# Fitting a helical minibinder to a rhodanese-like domain

The surface this binder covers is a short, exposed helix bordered by loops, where small nonpolar side chains lie among charged ones. It belongs to a rhodanese-like domain-containing protein from Myxococcia, and the 68-residue binder lays two helices against it.

Target sequence, possibly one domain of the protein: MRIQVAHSMPEGYAQVRPGDVARRDDVLFVDVRPEERDLLGDIGHIHGVHHAPVPVLLDGGLGGLPPETPLVVVCNDGRESREAAIALAQKQGFTEVYHLVGGMVRWSAEGRPVARARTFK

Starting binder: MIKTKKEILKDIIKILSEMAEILFNILDIIEENKILSPKNEKKIEKEIIEIAKEIIKIKEIIEEEIKQ

Computed backbone of the complex, before any changes:
Amino acid sequence: MRIQVAHSMPEGYAQVRPGDVARRDDVLFVDVRPEERDLLGDIGHIHGVHHAPVPVLLDGGLGGLPPETPLVVVCNDGRESREAAIALAQKQGFTEVYHLVGGMVRWSAEGRPVARARTFK
Amino acid sequence: MIKTKKEILKDIIKILSEMAEILFNILDIIEENKILSPKNEKKIEKEIIEIAKEIIKIKEIIEEEIKQ
Repeated sequence: MRIQVAHSMPEGYAQVRPGDVARRDDVLFVDVRPEERDLLGDIGHIHGVHHAPVPVLLDGGLGGLPPETPLVVVCNDGRESREAAIALAQKQGFTEVYHLVGGMVRWSAEGRPVARARTFK
Repeated sequence: MIKTKKEILKDIIKILSEMAEILFNILDIIEENKILSPKNEKKIEKEIIEIAKEIIKIKEIIEEEIKQ
């Protein structure tokens, strides 16, 4: 895994904190919040984040990506993104899956950069 | 040196962000060392998340003041 400080989990993903990834440009951030309005609210989203709500993600919405794509899975507070990270690693064959602990709440509260105008895909 | 209003407000935002970092470092320590029951660990996580949301709200109010 390219993020050496990540904490590997038995389920096949690794935990990262906002400070571990906020300045990286070699990972794909995946936001699993249910609706586009969740990314446009006061907490905002990570610039250029890929929006894949949990149902879309579980239905193979990331299936066009190489399995070695480094993914950082993000939700509001880290809970839904953990389950998504497990599914990507265990069921969809992704080999470098990270879970952002504390989600966008931690990211925003710690002062990491957020976008509030649409930059997500 | 005498700071402007905007400089003071930006300093406060930086301090609030630093407070959030400390808050989550505390949570990280608790979770990494397994020193609480799973039930109490979840309770503290929930409370820390709620505090973080309030820190965000305070920073938003200060940002509104900066933009005036």

All structures and outcomes here are computed predictions, not laboratory measurements. Each candidate is made from the running best, initially the starting binder, and compared with it.

## Around target Arg106 and Val105

How well does the binder bind after Phe24Gln, which replaces a helix 1 ring resting on target Arg106? Probably far less well. No reliable pose emerges, suggesting that a flexible polar side chain cannot stand in for the ring.

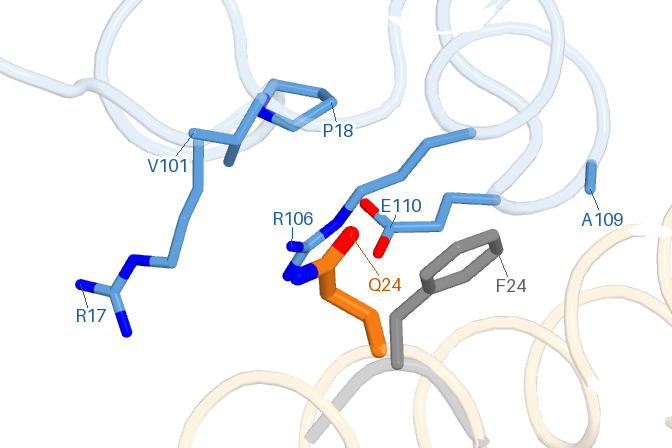
Phe24Gln laid onto the earlier pose, with the old side chain gray, the new one orange and target residues, including Arg106 and Ala109, blue. Dashes in these pictures mark polar contacts in a single prediction; the text goes by what most predictions agree on, which may be fewer bonds.

What verdict does Phe24Trp earn for enlarging the ring that meets target Arg106? Strongly unfavourable; predicted binding falls. Tryptophan touches target Gly102 and Arg106, but binder Ile49 loses target Val105 and binder Ile56 loses target Ile43. The extra bulk may disturb how helix 2 sits.

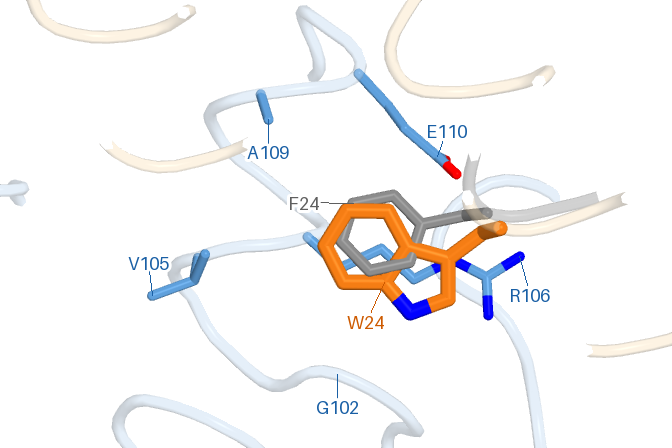
Phe24Trp beside target Gly102, Val105 and Arg106.

Does Phe24Ile, swapping the ring on target Arg106 for a branched chain, damage the interface? Yes, binding likely suffers badly. Isoleucine meets target Asp77, Gly102 and Val105 instead, the pose shifts, and binder Ala20 leaves target Ala109 and Glu110. Being hydrophobic is apparently not enough.

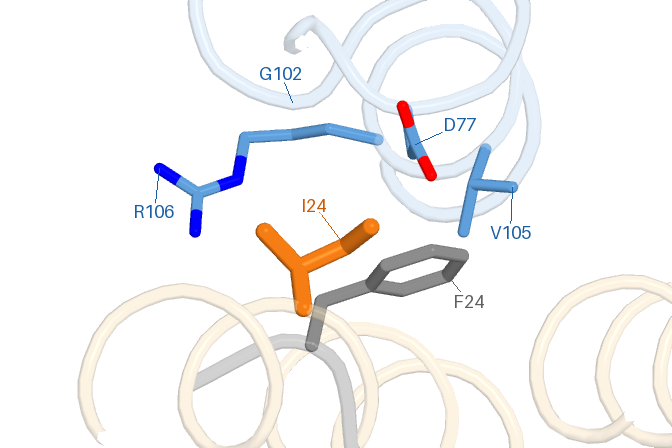
Phe24Ile near target Asp77, Gly102 and Val105, with the old binder laid onto the new pose.

Does Ile49Pro, at a helix 2 position touching target Asp77 and Val105, improve recognition? No, predicted recognition worsens. Proline only grazes Val105, and binder Ile56 loses target Ile43 and Val105. Proline offers less reach and probably strains the helix.

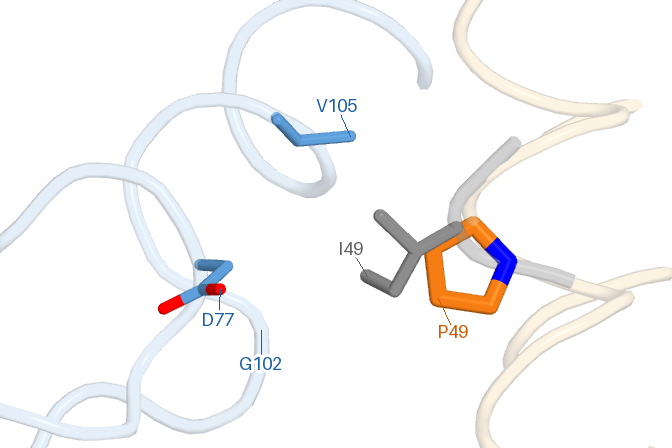
Ile49Pro beside target Asp77, Gly102 and Val105.

## The target's exposed backbone and arginines

Binder Lys59 hydrogen-bonds to the backbone of target Ser108 and Ala109; would skipping Lys59Leu mean missing a better binder? No, predicted binding declines steeply. Leucine merely brushes both residues, and the likely cost is losing the amino group that can donate hydrogen bonds to backbone carbonyls.

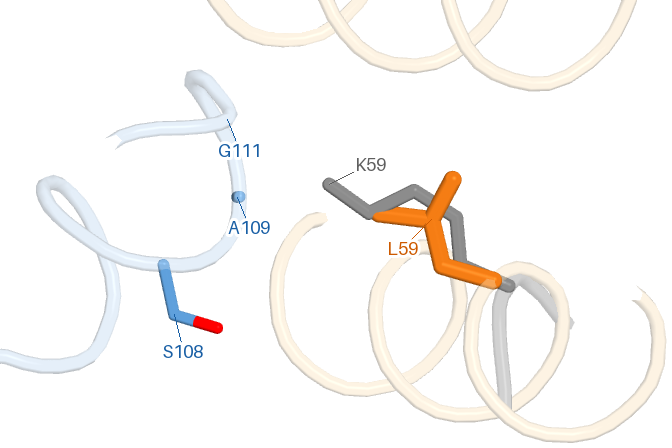
Lys59Leu beside target Ser108, Ala109 and Gly111.

How well does the binder bind after Asp28Tyr, which replaces a salt-bridge partner of target Arg106? Probably much less well. Tyrosine finds no lasting contact, suggesting that this arginine favours a charge partner alongside the ring of binder Phe24.

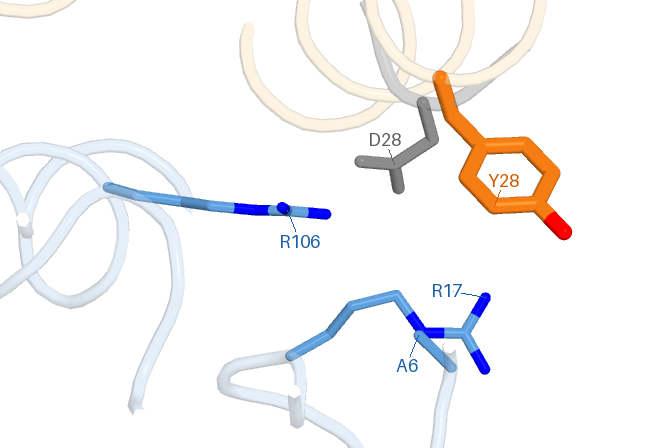
Asp28Tyr with target Ala6, Arg17 and Arg106.

What is the verdict on Lys42Asp, which reverses the charge of a binder residue with no stable target contact? Favourable; predicted binding goes up. The aspartate forms a salt bridge with target Arg79, probably adding an anchor for helix 2. This candidate becomes the running best.

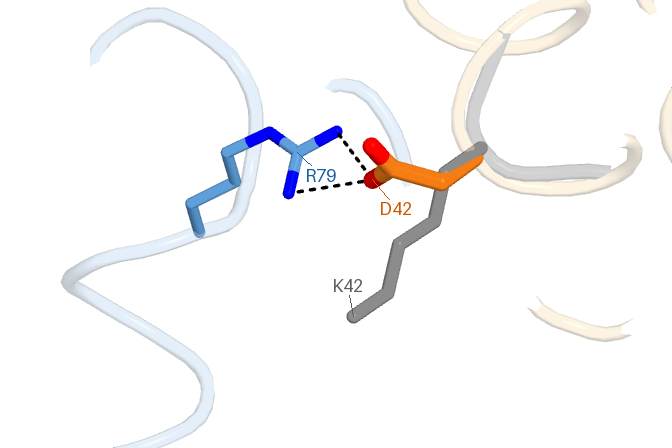
Lys42Asp beside target Arg79.

## Along the target helix and its neighbouring loops

Binder Phe24 rests on target Arg106, and binder Ile49 on target Asp77 and Val105; does Phe24Met with Ile49Leu harm the interface? Yes, binding likely suffers greatly. No dependable pose is found. Losing the ring could be enough, although the two mutations cannot be separated here.

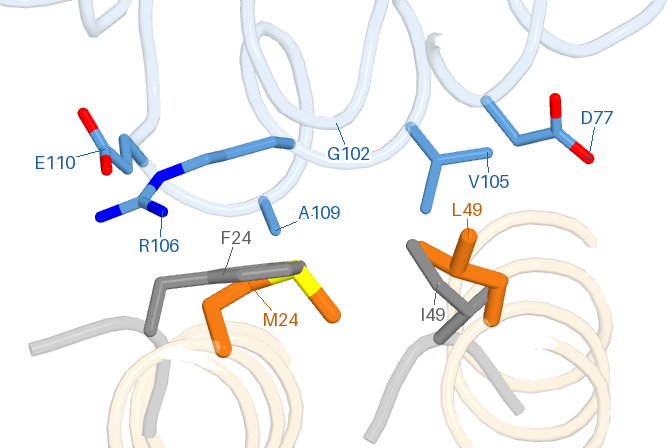
Phe24Met and Ile49Leu with target Asp77, Val105 and Arg106.

Does Ala20Thr, enlarging a residue tucked against target Ala109 and Glu110, improve recognition? No, modelled recognition worsens sharply. Threonine keeps both contacts and hydrogen-bonds to the Ala109 backbone, but binder Ile56 and Lys59 lose packing against target Val105 and Ala109, respectively. Crowding may outweigh the added bond.

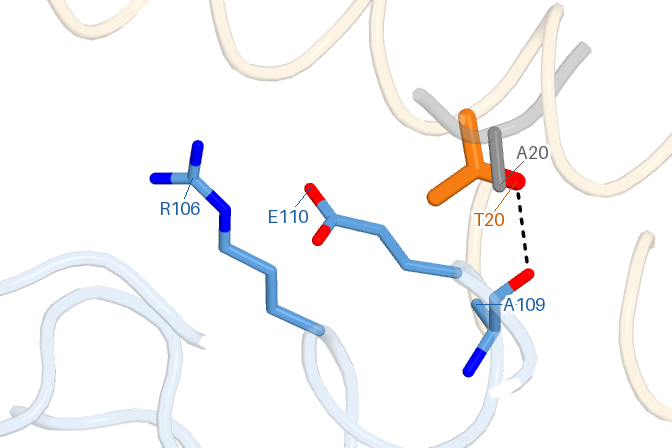
Ala20Thr beside target Arg106, Ala109 and Glu110.

Binder Ala20 touches target Ala109 and Glu110, while binder Glu45 now pairs with target Arg79; would skipping Ala20Phe with Glu45Lys mean missing a better binder? No, expected binding drops steeply, with no convincing pose. The ring may not fit, and lysine may repel Arg79; either could be responsible.

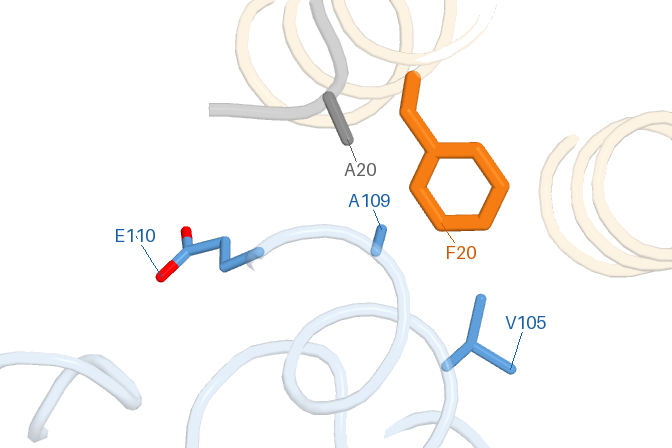
Ala20Phe with target Val105, Ala109 and Glu110.

How well does the binder bind after Ser17Asn and Glu45Trp, replacing a serine against target Glu110 and a glutamate paired with target Arg79? Probably better than before. Asparagine touches target Glu110 and Gly111, while tryptophan lies against target Asp77 and Arg79, and binder Ile49 gives up Asp77. Broader packing may repay the lost salt bridge, though neither mutation can be credited alone. Both join Lys42Asp in the running best.

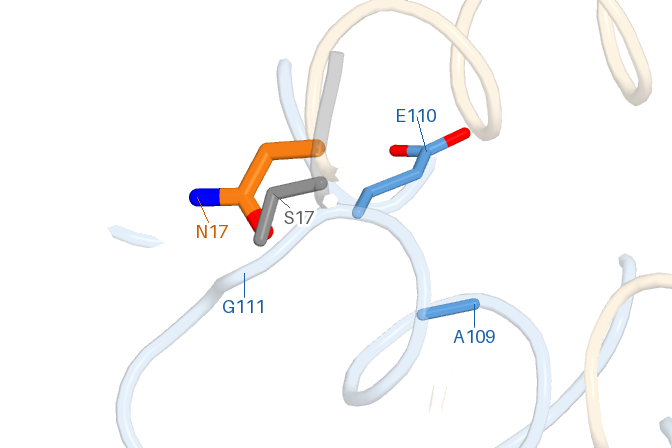
Ser17Asn beside target Ala109, Glu110 and Gly111.

## The target face from Val105 to Ala109

What verdict does Ala52Val earn, at a position that only grazes target Val105 and Ala109? Strongly unfavourable; predicted binding goes down. Valine brushes only Ala109, binder Ile49 and Lys53 lose target Val105, and binder Ala20 loses target Glu110. The larger side chain may wedge the surfaces apart.

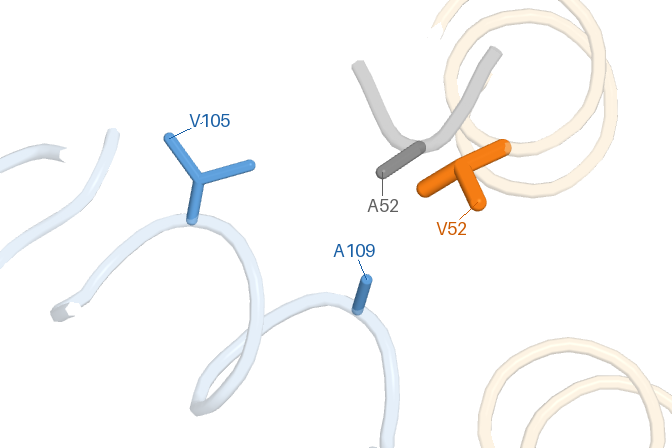
Ala52Val beside target Val105 and Ala109.

Does Lys53Arg, changing a side chain that lies against target Val105, damage the interface? No, binding likely holds about level. Arginine keeps the contact, probably because both residues offer a long carbon stem. The running best retains lysine.

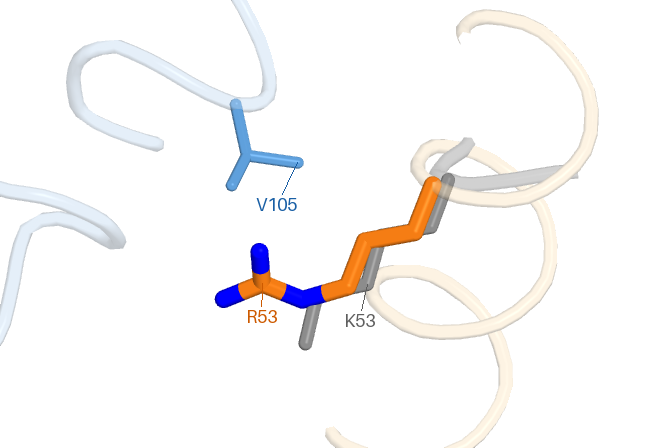
Lys53Arg beside target Val105.

Binder Ala52 skims target Val105 and Ala109, and binder Ile56 rests on target Ser108 and Ala109; does Ala52Leu with Ile56Met improve recognition? No, predicted recognition is far poorer, and the binder cannot be placed reliably. Crowding at position 52 would agree with Ala52Val, but methionine may contribute.

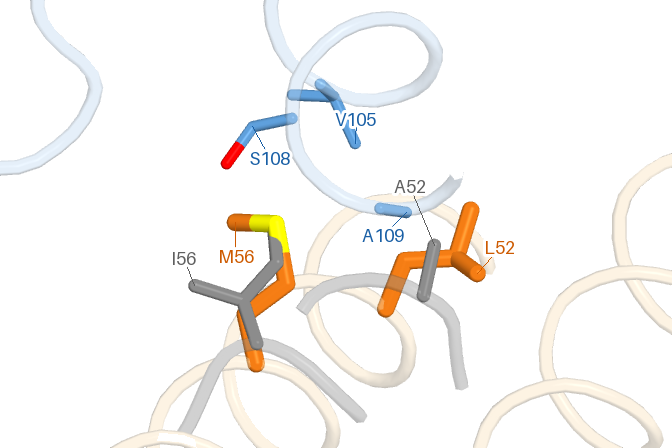
Ala52Leu and Ile56Met with target Val105, Ser108 and Ala109.

Would passing over Phe24Leu, which makes the side chain on target Arg106 aliphatic, mean missing a better binder? No, predicted binding declines greatly, and no trustworthy pose appears. Taken with the other substitutions here, this suggests a need for a flat ring of phenylalanine's size.

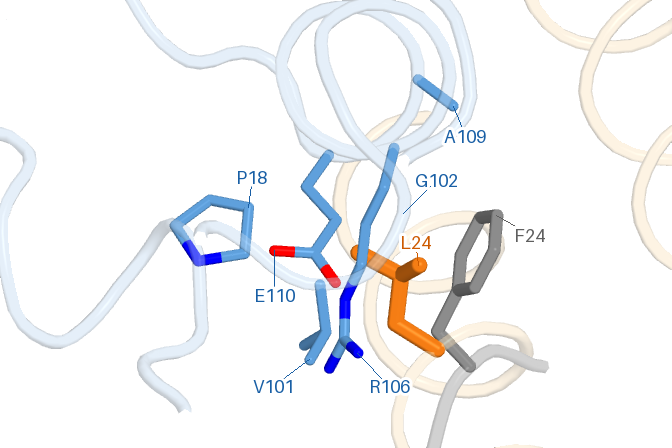
Phe24Leu laid onto the earlier pose, near target Gly102, Arg106 and Ala109.

## Target Ser108, Ala109 and the flanking aspartates

Binder Leu16 brushes target Ala109, and binder Ile56 meets target Ser108 and Ala109; how good is binding after Leu16Arg with Ile56Val? Probably far weaker. Valine keeps both contacts and arginine hydrogen-bonds to the Ala109 backbone, but binder Lys59 loses its hold there and binder Asn17 leaves target Gly111. Arginine may displace the lysine, though the shorter valine could also matter.

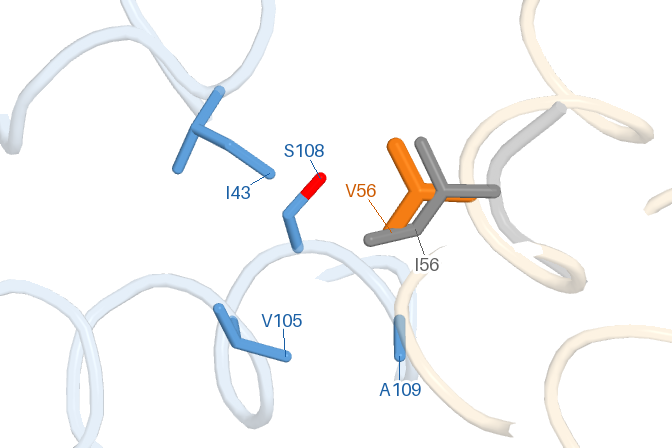
Ile56Val with target Ile43, Val105, Ser108 and Ala109.

What is the verdict on Ile56Pro with Lys59His, replacing residues that respectively pack against and hydrogen-bond to target Ser108 and Ala109? Very unfavourable; computed binding falls. Proline retains the packing, but histidine only skims target Ala109 and Gly111. The missing hydrogen bonds echo Lys59Leu, and proline may also distort helix 2.

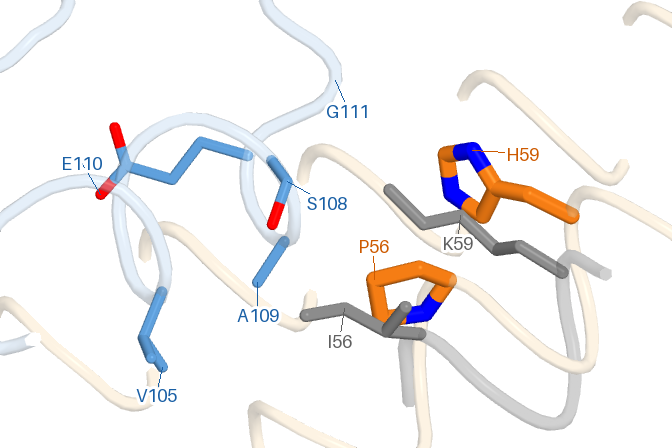
Ile56Pro and Lys59His beside target Ser108, Ala109 and Gly111.

Binder Glu32 has no lasting target contact, and binder Ile49 rests on target Val105; does Glu32Gln with Ile49Arg harm the interface? Yes, binding likely suffers. Glutamine stays unengaged, while arginine trades Val105 for a salt bridge with target Asp77. Nonpolar packing may be worth more here, though neither mutation is tested alone.

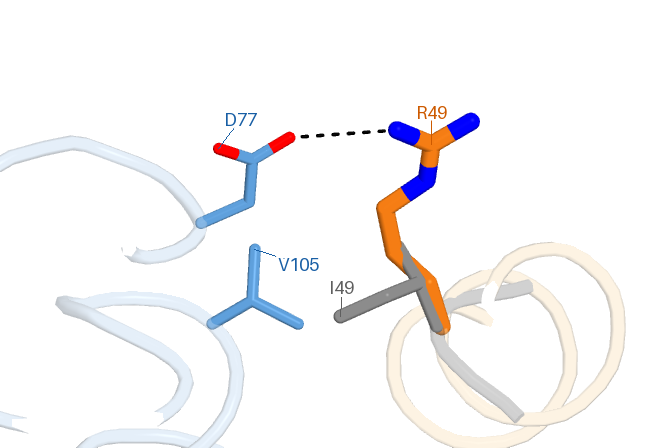
Ile49Arg beside target Asp77 and Val105.

Does Glu32Asp with Ile56Lys, changing that unengaged glutamate and the isoleucine on target Ser108 and Ala109, improve recognition? No, predicted recognition worsens greatly. Aspartate grazes target Gln15, and lysine forms a salt bridge with target Asp42. Binder Ala20, Lys53 and Lys59 each lose a contact, including the hydrogen bond to target Ser108. The new charge pair may pull the binder out of place, but the mutations' effects are not separated.

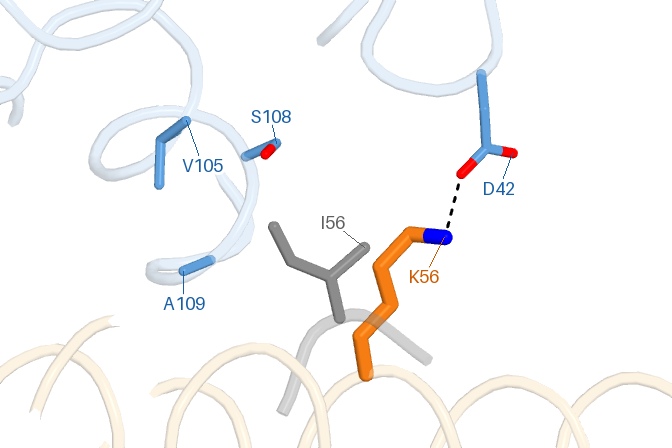
Ile56Lys with target Asp42, Val105, Ser108 and Ala109.

## The whole interface

The best design overall carries Ser17Asn, Lys42Asp and Glu45Trp. It is predicted to bind better than the starting binder, with a confidently modelled interface.

Final binder: MIKTKKEILKDIIKILNEMAEILFNILDIIEENKILSPKNEDKIWKEIIEIAKEIIKIKEIIEEEIKQ

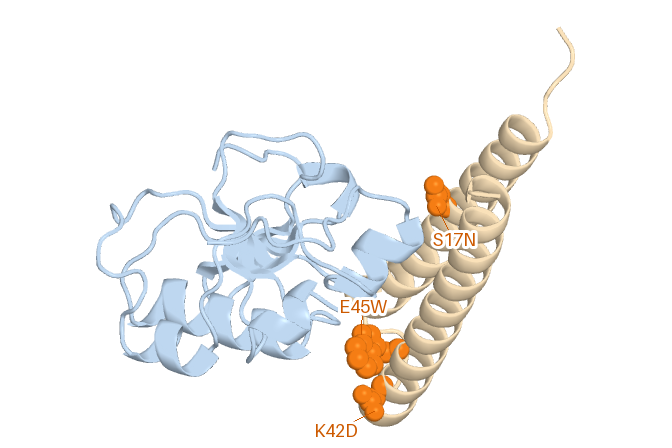
The final complex, with the target pale blue, the binder pale orange and the side chains from Ser17Asn, Lys42Asp and Glu45Trp as orange spheres.

On binder helix 1, the predictions favour phenylalanine at 24 and an acidic residue at 28, both addressing target Arg106. On helix 2, they favour isoleucine at 49 and lysine or arginine at 53 against target Val105, with lysine at 59 bonding to the backbone of target Ser108 and Ala109. Isoleucine at 56 looks worth keeping, although it is only ever changed alongside another residue.

The predicted gains lie at the rim: aspartate at binder position 42 pairs with target Arg79, while binder Asn17 and Trp45, introduced together, pack near target Gly111 and Arg79, respectively.

The predictions argue against enlarging binder Ala20 or Ala52, placing proline in helix 2, replacing binder Phe24, or accepting a new hydrogen bond or salt bridge at the expense of central packing.